# A minibinder on the helix and strand face of a GGDEF domain

The surface covered by this binder was a largely hydrophobic patch on a GGDEF domain-containing protein from Nocardioides, formed by a helix, the neighboring strands and the loops around them. The binder was a 65-residue design with three helices. All structures and effects on binding described here were inferred by computation, and none was observed experimentally.

Target sequence: MRLDPAPHDTAPSPLYDAVTGLPNRDLFLDRLTMALHGGERTGDATAVVLVRVDSADIALDGPPVADIEPVLQGIAERLLGAVRSFDSVGRLDTRTFAILFQGRMDEEMLRILARRVLFELSPPVQLRLRQYFIMARLGGTTAEPGFDNPEALMERAADALLEAERPESELFVFHDIDNAAVPHPS

Starting binder: MTASEFAKYMRANLKMVGPELYKKTLKQYQNSLKKLAKSDKVKDEKDKEFIKELLEMIEELIKAA

At the start, the binder's first helix ran from target F133 and M135, past L171, to the target helix bearing R115, L118 and F119. Its second helix crossed target S122, P124 and Q131, and its N-terminus lay against the target loop around L60. Each variant was made from the working design, meaning the best so far, and compared with it. Mutations always refer to the binder.

## The first helix and the loop after it

The first variant combined Y9->L with V17->M and was predicted to bind far more weakly. Binder Y9 had rested on target M135 and L171 while hydrogen bonding to the backbone of A136, and V17 had covered target L118 and F119. Leucine cannot make that bond and methionine is longer than valine, but the variant could not be placed reliably on the target, and neither mutation could be singled out.

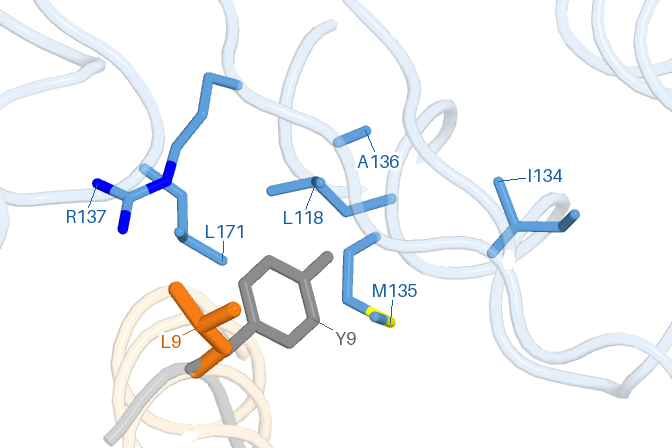
Y9->L near target M135, A136 and L171, with the old side chain gray, the new one orange and target residues blue. The close-ups each come from a single predicted structure, whose polar contacts are dashed; the description keeps to bonds found in a majority of the models.

With M1->E, V17->K and F50->L, predicted binding was reduced. All the original side chains had made nonpolar contacts: M1 with target L60 and M135, V17 with target L118 and F119, and F50 with target A59 and L60. No dependable model of the complex emerged, though putting charges against such greasy surfaces was a plausible cost.

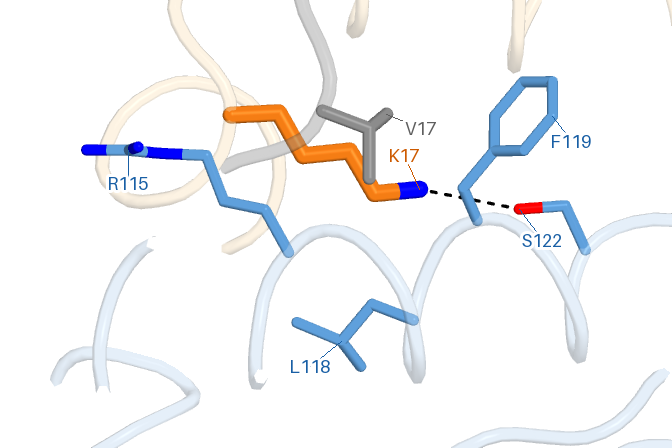
V17->K beside target R115, L118, F119 and S122.

L21->N alone improved predicted binding and entered the working design. This loop residue touched target F119 both before and after. Elsewhere, binder F6 gained target M135, while F50 lost target A59 and L54 lost target L60. Asparagine may have suited the local backbone and let the helices settle differently, but the contacts gave no clear explanation.

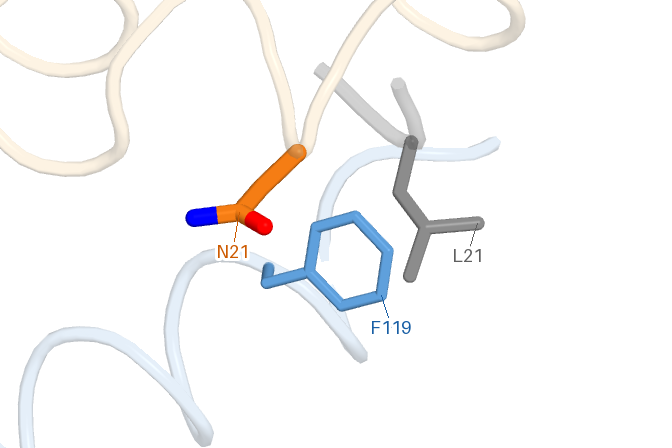
L21->N beside target F119, with the old binder laid onto the new pose.

## The N-terminus and the middle of the interface

A variant carrying T2->W, N21->L and K35->R ranked lower. Binder T2 had only grazed target L60, whereas tryptophan lay on target A56 and F133. At the same time, M1 lost target M135 and F6 lost target L60 and M135, so the bulky ring may have displaced its neighbors. Position 21 also traded target F119 for R115, and undoing the asparagine could have contributed. Neither side chain at 35 held a lasting contact.

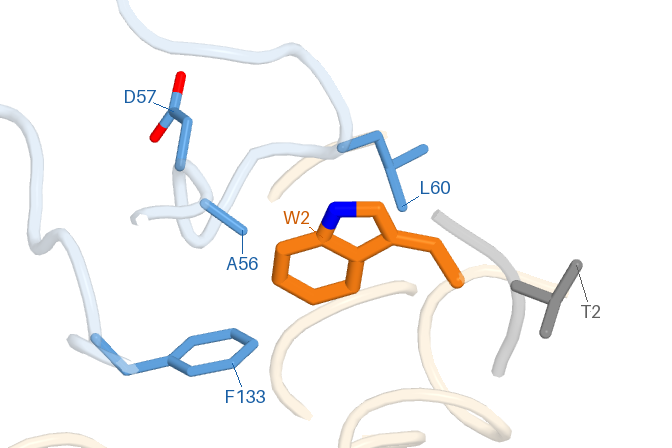
T2->W among target A56, D57, L60 and F133.

Together, M1->P, N13->L and Y22->F left predicted binding about unchanged and were not kept. Proline retained target M135 and exchanged L60 for A56. Position 13 gave up a hydrogen bond to target S122 but added L118 to its contact with L171, and F22 reached target F119 as well as S122. Binder F6 lost target M135, so gains and losses may have cancelled.

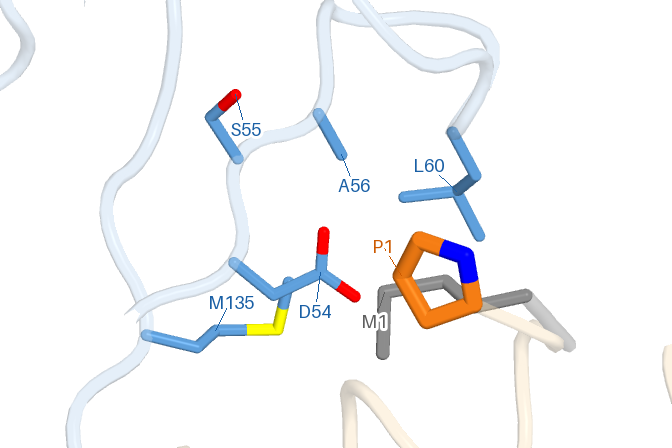
M1->P near target A56, L60 and M135.

Computed binding fell sharply with Y9->E, M16->I and V17->I. Binder M16 had lain against target R115, L118 and F172, and V17 against target L118 and F119. Glutamate replaced the ring on target M135 and L171 with a charge, which seemed the likeliest problem, although adjacent branched isoleucines might also have fitted poorly. Without a trustworthy pose, these possibilities could not be separated.

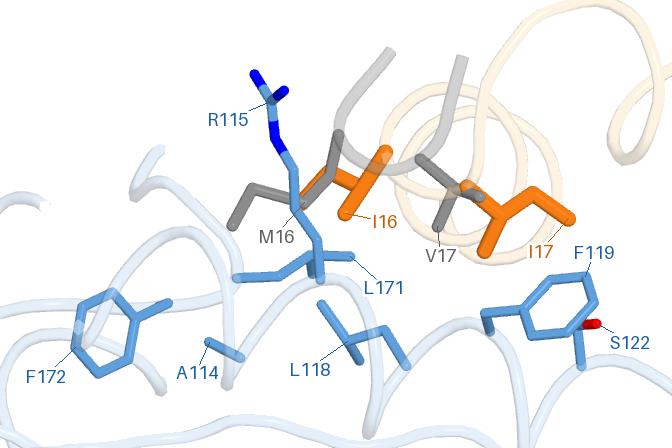
M16->I and V17->I by target R115, L118, F119 and F172.

Tried on its own, N13->L made little difference to predicted binding. Leucine again swapped the hydrogen bond to target S122 for packing on L118, and binder M1 gained a backbone bond to target L60. However, V17 came away from target L118 and F119, and F6 from target M135, suggesting that the packing had merely been redistributed.

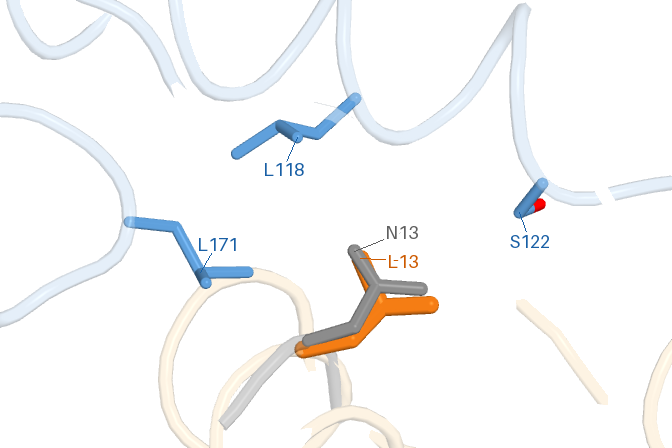
N13->L among target L118, S122 and L171.

The pair Y29->K and K41->R was predicted to impair binding. Binder Y29 had been in only marginal contact with target S122, and the lysine lay on target F133. R41 just brushed target L129, where K41 had had no stable partner. Binder N13 lost target S122 and L171, and F6 lost target M135, so the ring at 29 may have helped to position the first helix.

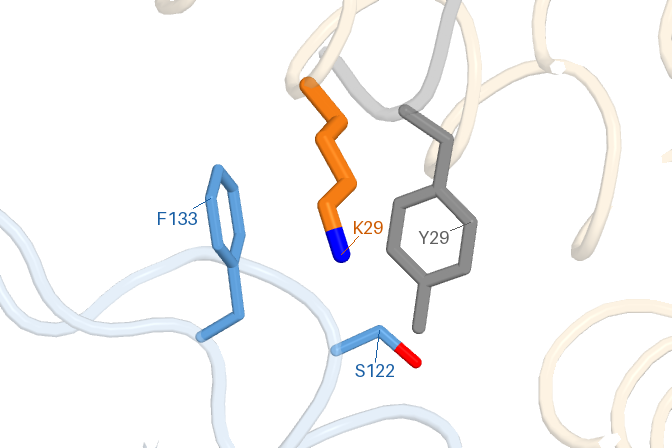
Y29->K next to target S122 and F133.

N13->S ranked about level with the working design, which therefore still carried only L21->N. The shorter serine lost the hydrogen bond to target S122 and scarcely reached L171. Binder Q28 bonded to target S122 instead, which may have compensated.

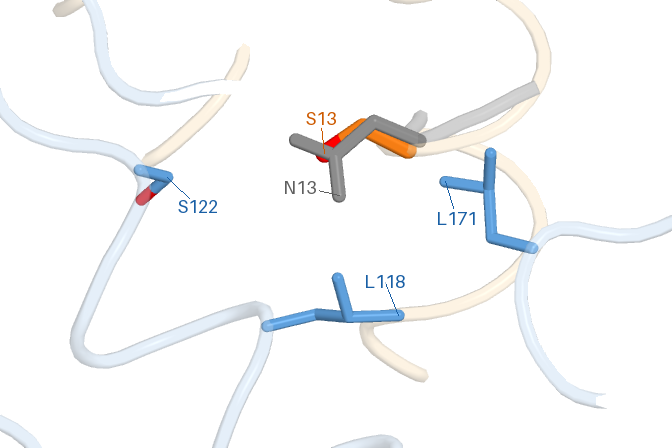
N13->S near target L118, S122 and L171.

## Across the strand at target F133 and M135

The variant with F6->L and Y9->L was predicted to bind more tightly and became the working design. Position 6 went from contacting target L60, F133 and M135 to I58 and F133. L9 kept target M135 but lost L171 and the bond to A136. The binder shifted, and M1 met target A56 and paired its backbone with those of D57 and L60, while N13 and M16 lost their hydrogen bonds to the target. Smaller side chains may have allowed a closer fit at the N-terminal end.

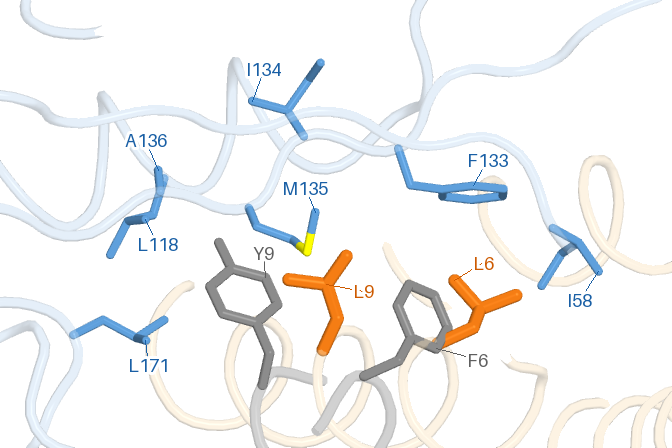
F6->L and Y9->L by target I58, F133, M135 and L171.

Introducing M1->Y and K35->H greatly reduced predicted binding. Binder M1 had nestled among target A56, I58 and M135, and K35 had hydrogen bonded to target Q126 and leaned on Q131. A rigid tyrosine might not have fitted where methionine did, or histidine might have lacked lysine's reach, but the modelled complex was too uncertain to tell.

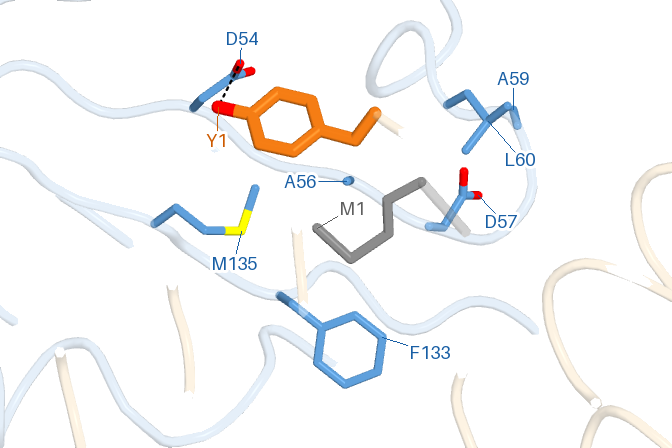
M1->Y among target A56, D57, L60 and M135.

The reversion L9->Y raised computed binding and was kept. Where leucine had touched only target M135, tyrosine also covered A136 and L171 and restored the hydrogen bond to the A136 backbone. Binder N13 regained its bond to target S122, although M1 lost its backbone pairing. Tyrosine's reach and hydroxyl probably accounted for the gain. The design now differed from the earlier L21->N design only by F6->L, which pointed to L6 as the useful half of that double mutation.

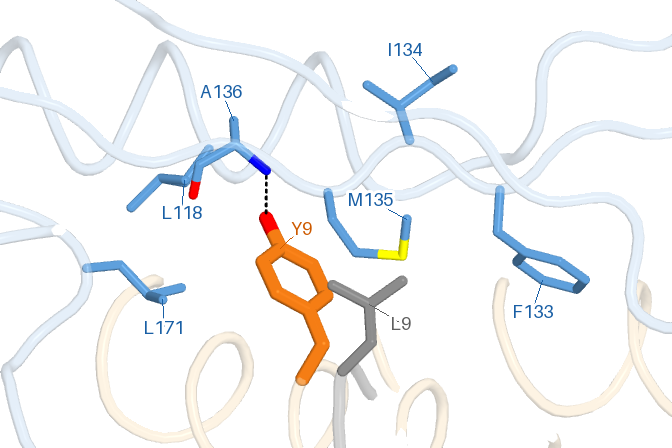
L9->Y against target M135, A136 and L171.

## The rim and the target helix

K8->R with K41->H improved predicted binding, and both were carried forward. Binder K8 had had no consistent partner, whereas arginine formed a salt bridge with target E168. Position 41 exchanged a hydrogen bond to the backbone of target L129 for packing against that residue. The new charge pair was an attractive explanation, but neither mutation was tested alone.

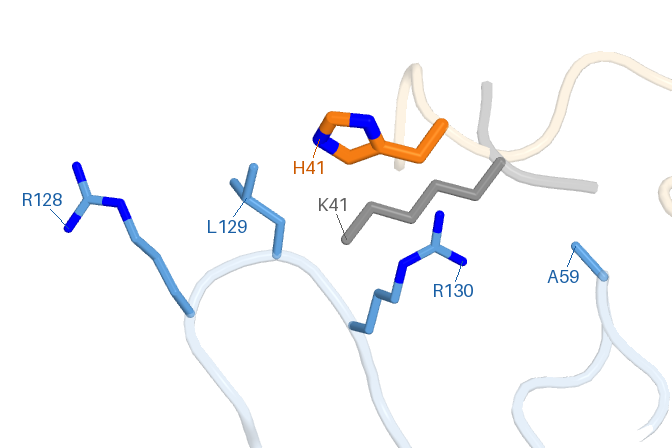
K41->H near target A59, R128, L129 and R130.

Predicted binding was essentially unchanged by T25->I, so threonine stayed. It had only skimmed target F119 and S122, while isoleucine packed against both and against P123. Binder Y9 and M16 also gained contacts, but K24 lost target F119 and S32 lost target P124. A fuller set of hydrophobic contacts thus brought no evident benefit.

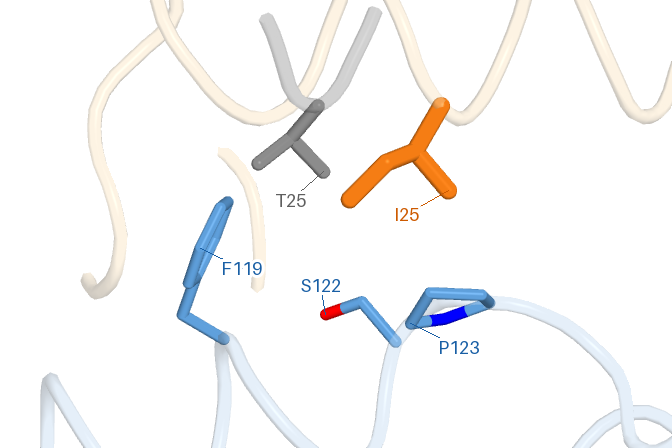
T25->I beside target F119, S122 and P123.

The combination of M16->I, E20->F and S32->A ranked higher and became the working design. I16 kept target L118 and L171 and packed against R115 in place of a backbone hydrogen bond. F20 made only glancing contact with target F119, where glutamate had made no steady contact. A32 kept target F133 but lost P124 and the bond to Q131. The binder moved, with N21 now hydrogen bonding to target S122 and T25 settling on target S122 and P123, while N13, K24 and H41 gave up some packing. The benefit may have come from this reseating as a whole.

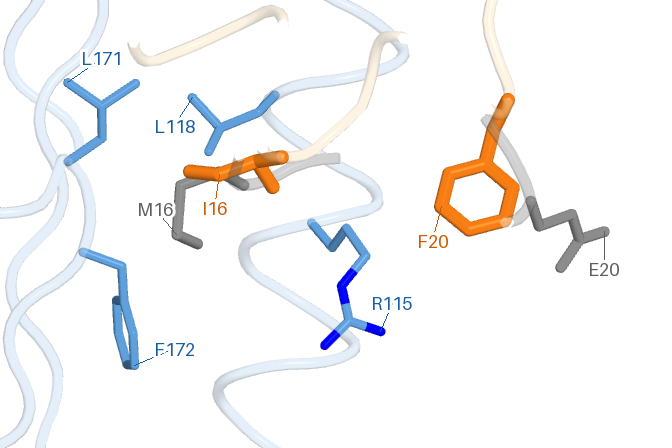
M16->I and E20->F with target R115, L118, L171 and F172.

## Around target A56, M135 and L171

Computed binding went up with M1->P, N13->L and K35->Q, and all were retained. Proline added target A56 to methionine's contact with M135. L13 replaced the hydrogen bond to target S122 with packing across L118, S122 and L171. Position 35 stayed on target I58, and binder T25 lost target S122. P1 and L13 had brought no gain earlier alongside Y22->F, so either the altered pose now suited them or the accompanying mutation made the difference.

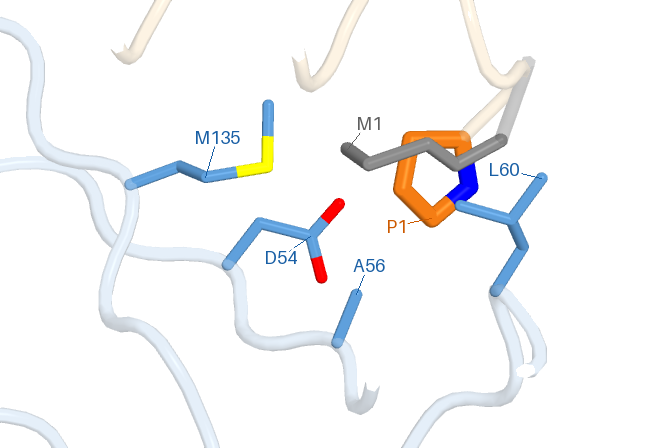
M1->P with target D54, A56, L60 and M135.

Y9->N together with N21->L left predicted binding much the same and was not adopted. N9 held target M135 but lost A136 and L171. L21 kept target F119 and packed against S122 instead of hydrogen bonding to it, while binder Y22 lost target F119. The contacts did not explain why these losses were tolerated; one mutation may have offset the other, or L13 may have covered target L171 well enough.

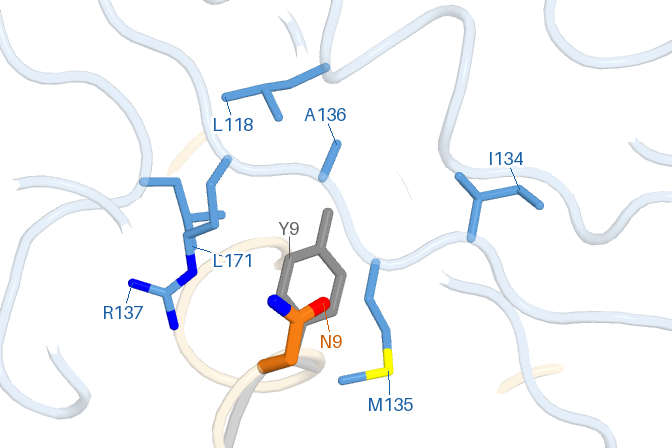
Y9->N near target M135, A136 and L171.

## What this surface wants from a binder

The best design overall was the one completed by M1->P, N13->L and K35->Q, which also carried F6->L, K8->R, M16->I, E20->F, L21->N, S32->A and K41->H. It ranked far higher than the start, and its interface was predicted with confidence.

Final binder: PTASELARYMRALLKIVGPFNYKKTLKQYQNALKQLAKSDHVKDEKDKEFIKELLEMIEELIKAA

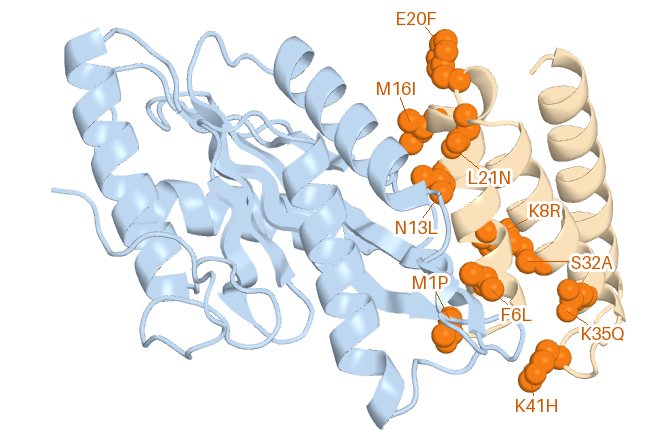
The whole final complex, with the target pale blue, the binder pale orange and side chains that differ from the start as orange spheres.

The predictions favored a hydrophobic stripe of mostly medium-sized side chains along the binder's N-terminus and first helix: P1 on target A56 and M135, L6 on target L60 and M135, and L13, I16 and V17 across target L118, F119 and L171. Leucine was preferred to phenylalanine at 6. At 9, tyrosine reached the target A136 backbone and was preferred to leucine, although it was not indispensable.

Along the other side, they favored asparagine at 21 beside target F119 and S122, and the best design kept Y29 and a small A32 on target F133, with Q35, L36 and H41 against the target loop from I58 to L60. R8 arrived in a favorable pair, but its salt bridge to target E168 was not among the final contacts.

The predictions disfavored variants that put charges at binder positions 1, 9, 17 or 29, or large aromatic rings at 1 or 2, though each of these came with other mutations. Extra hydrophobic bulk at 25 brought no predicted gain. P1, L13 and I16 all appeared in discarded variants before they were kept, so a side chain had to be judged together with its neighbors and the pose they produced.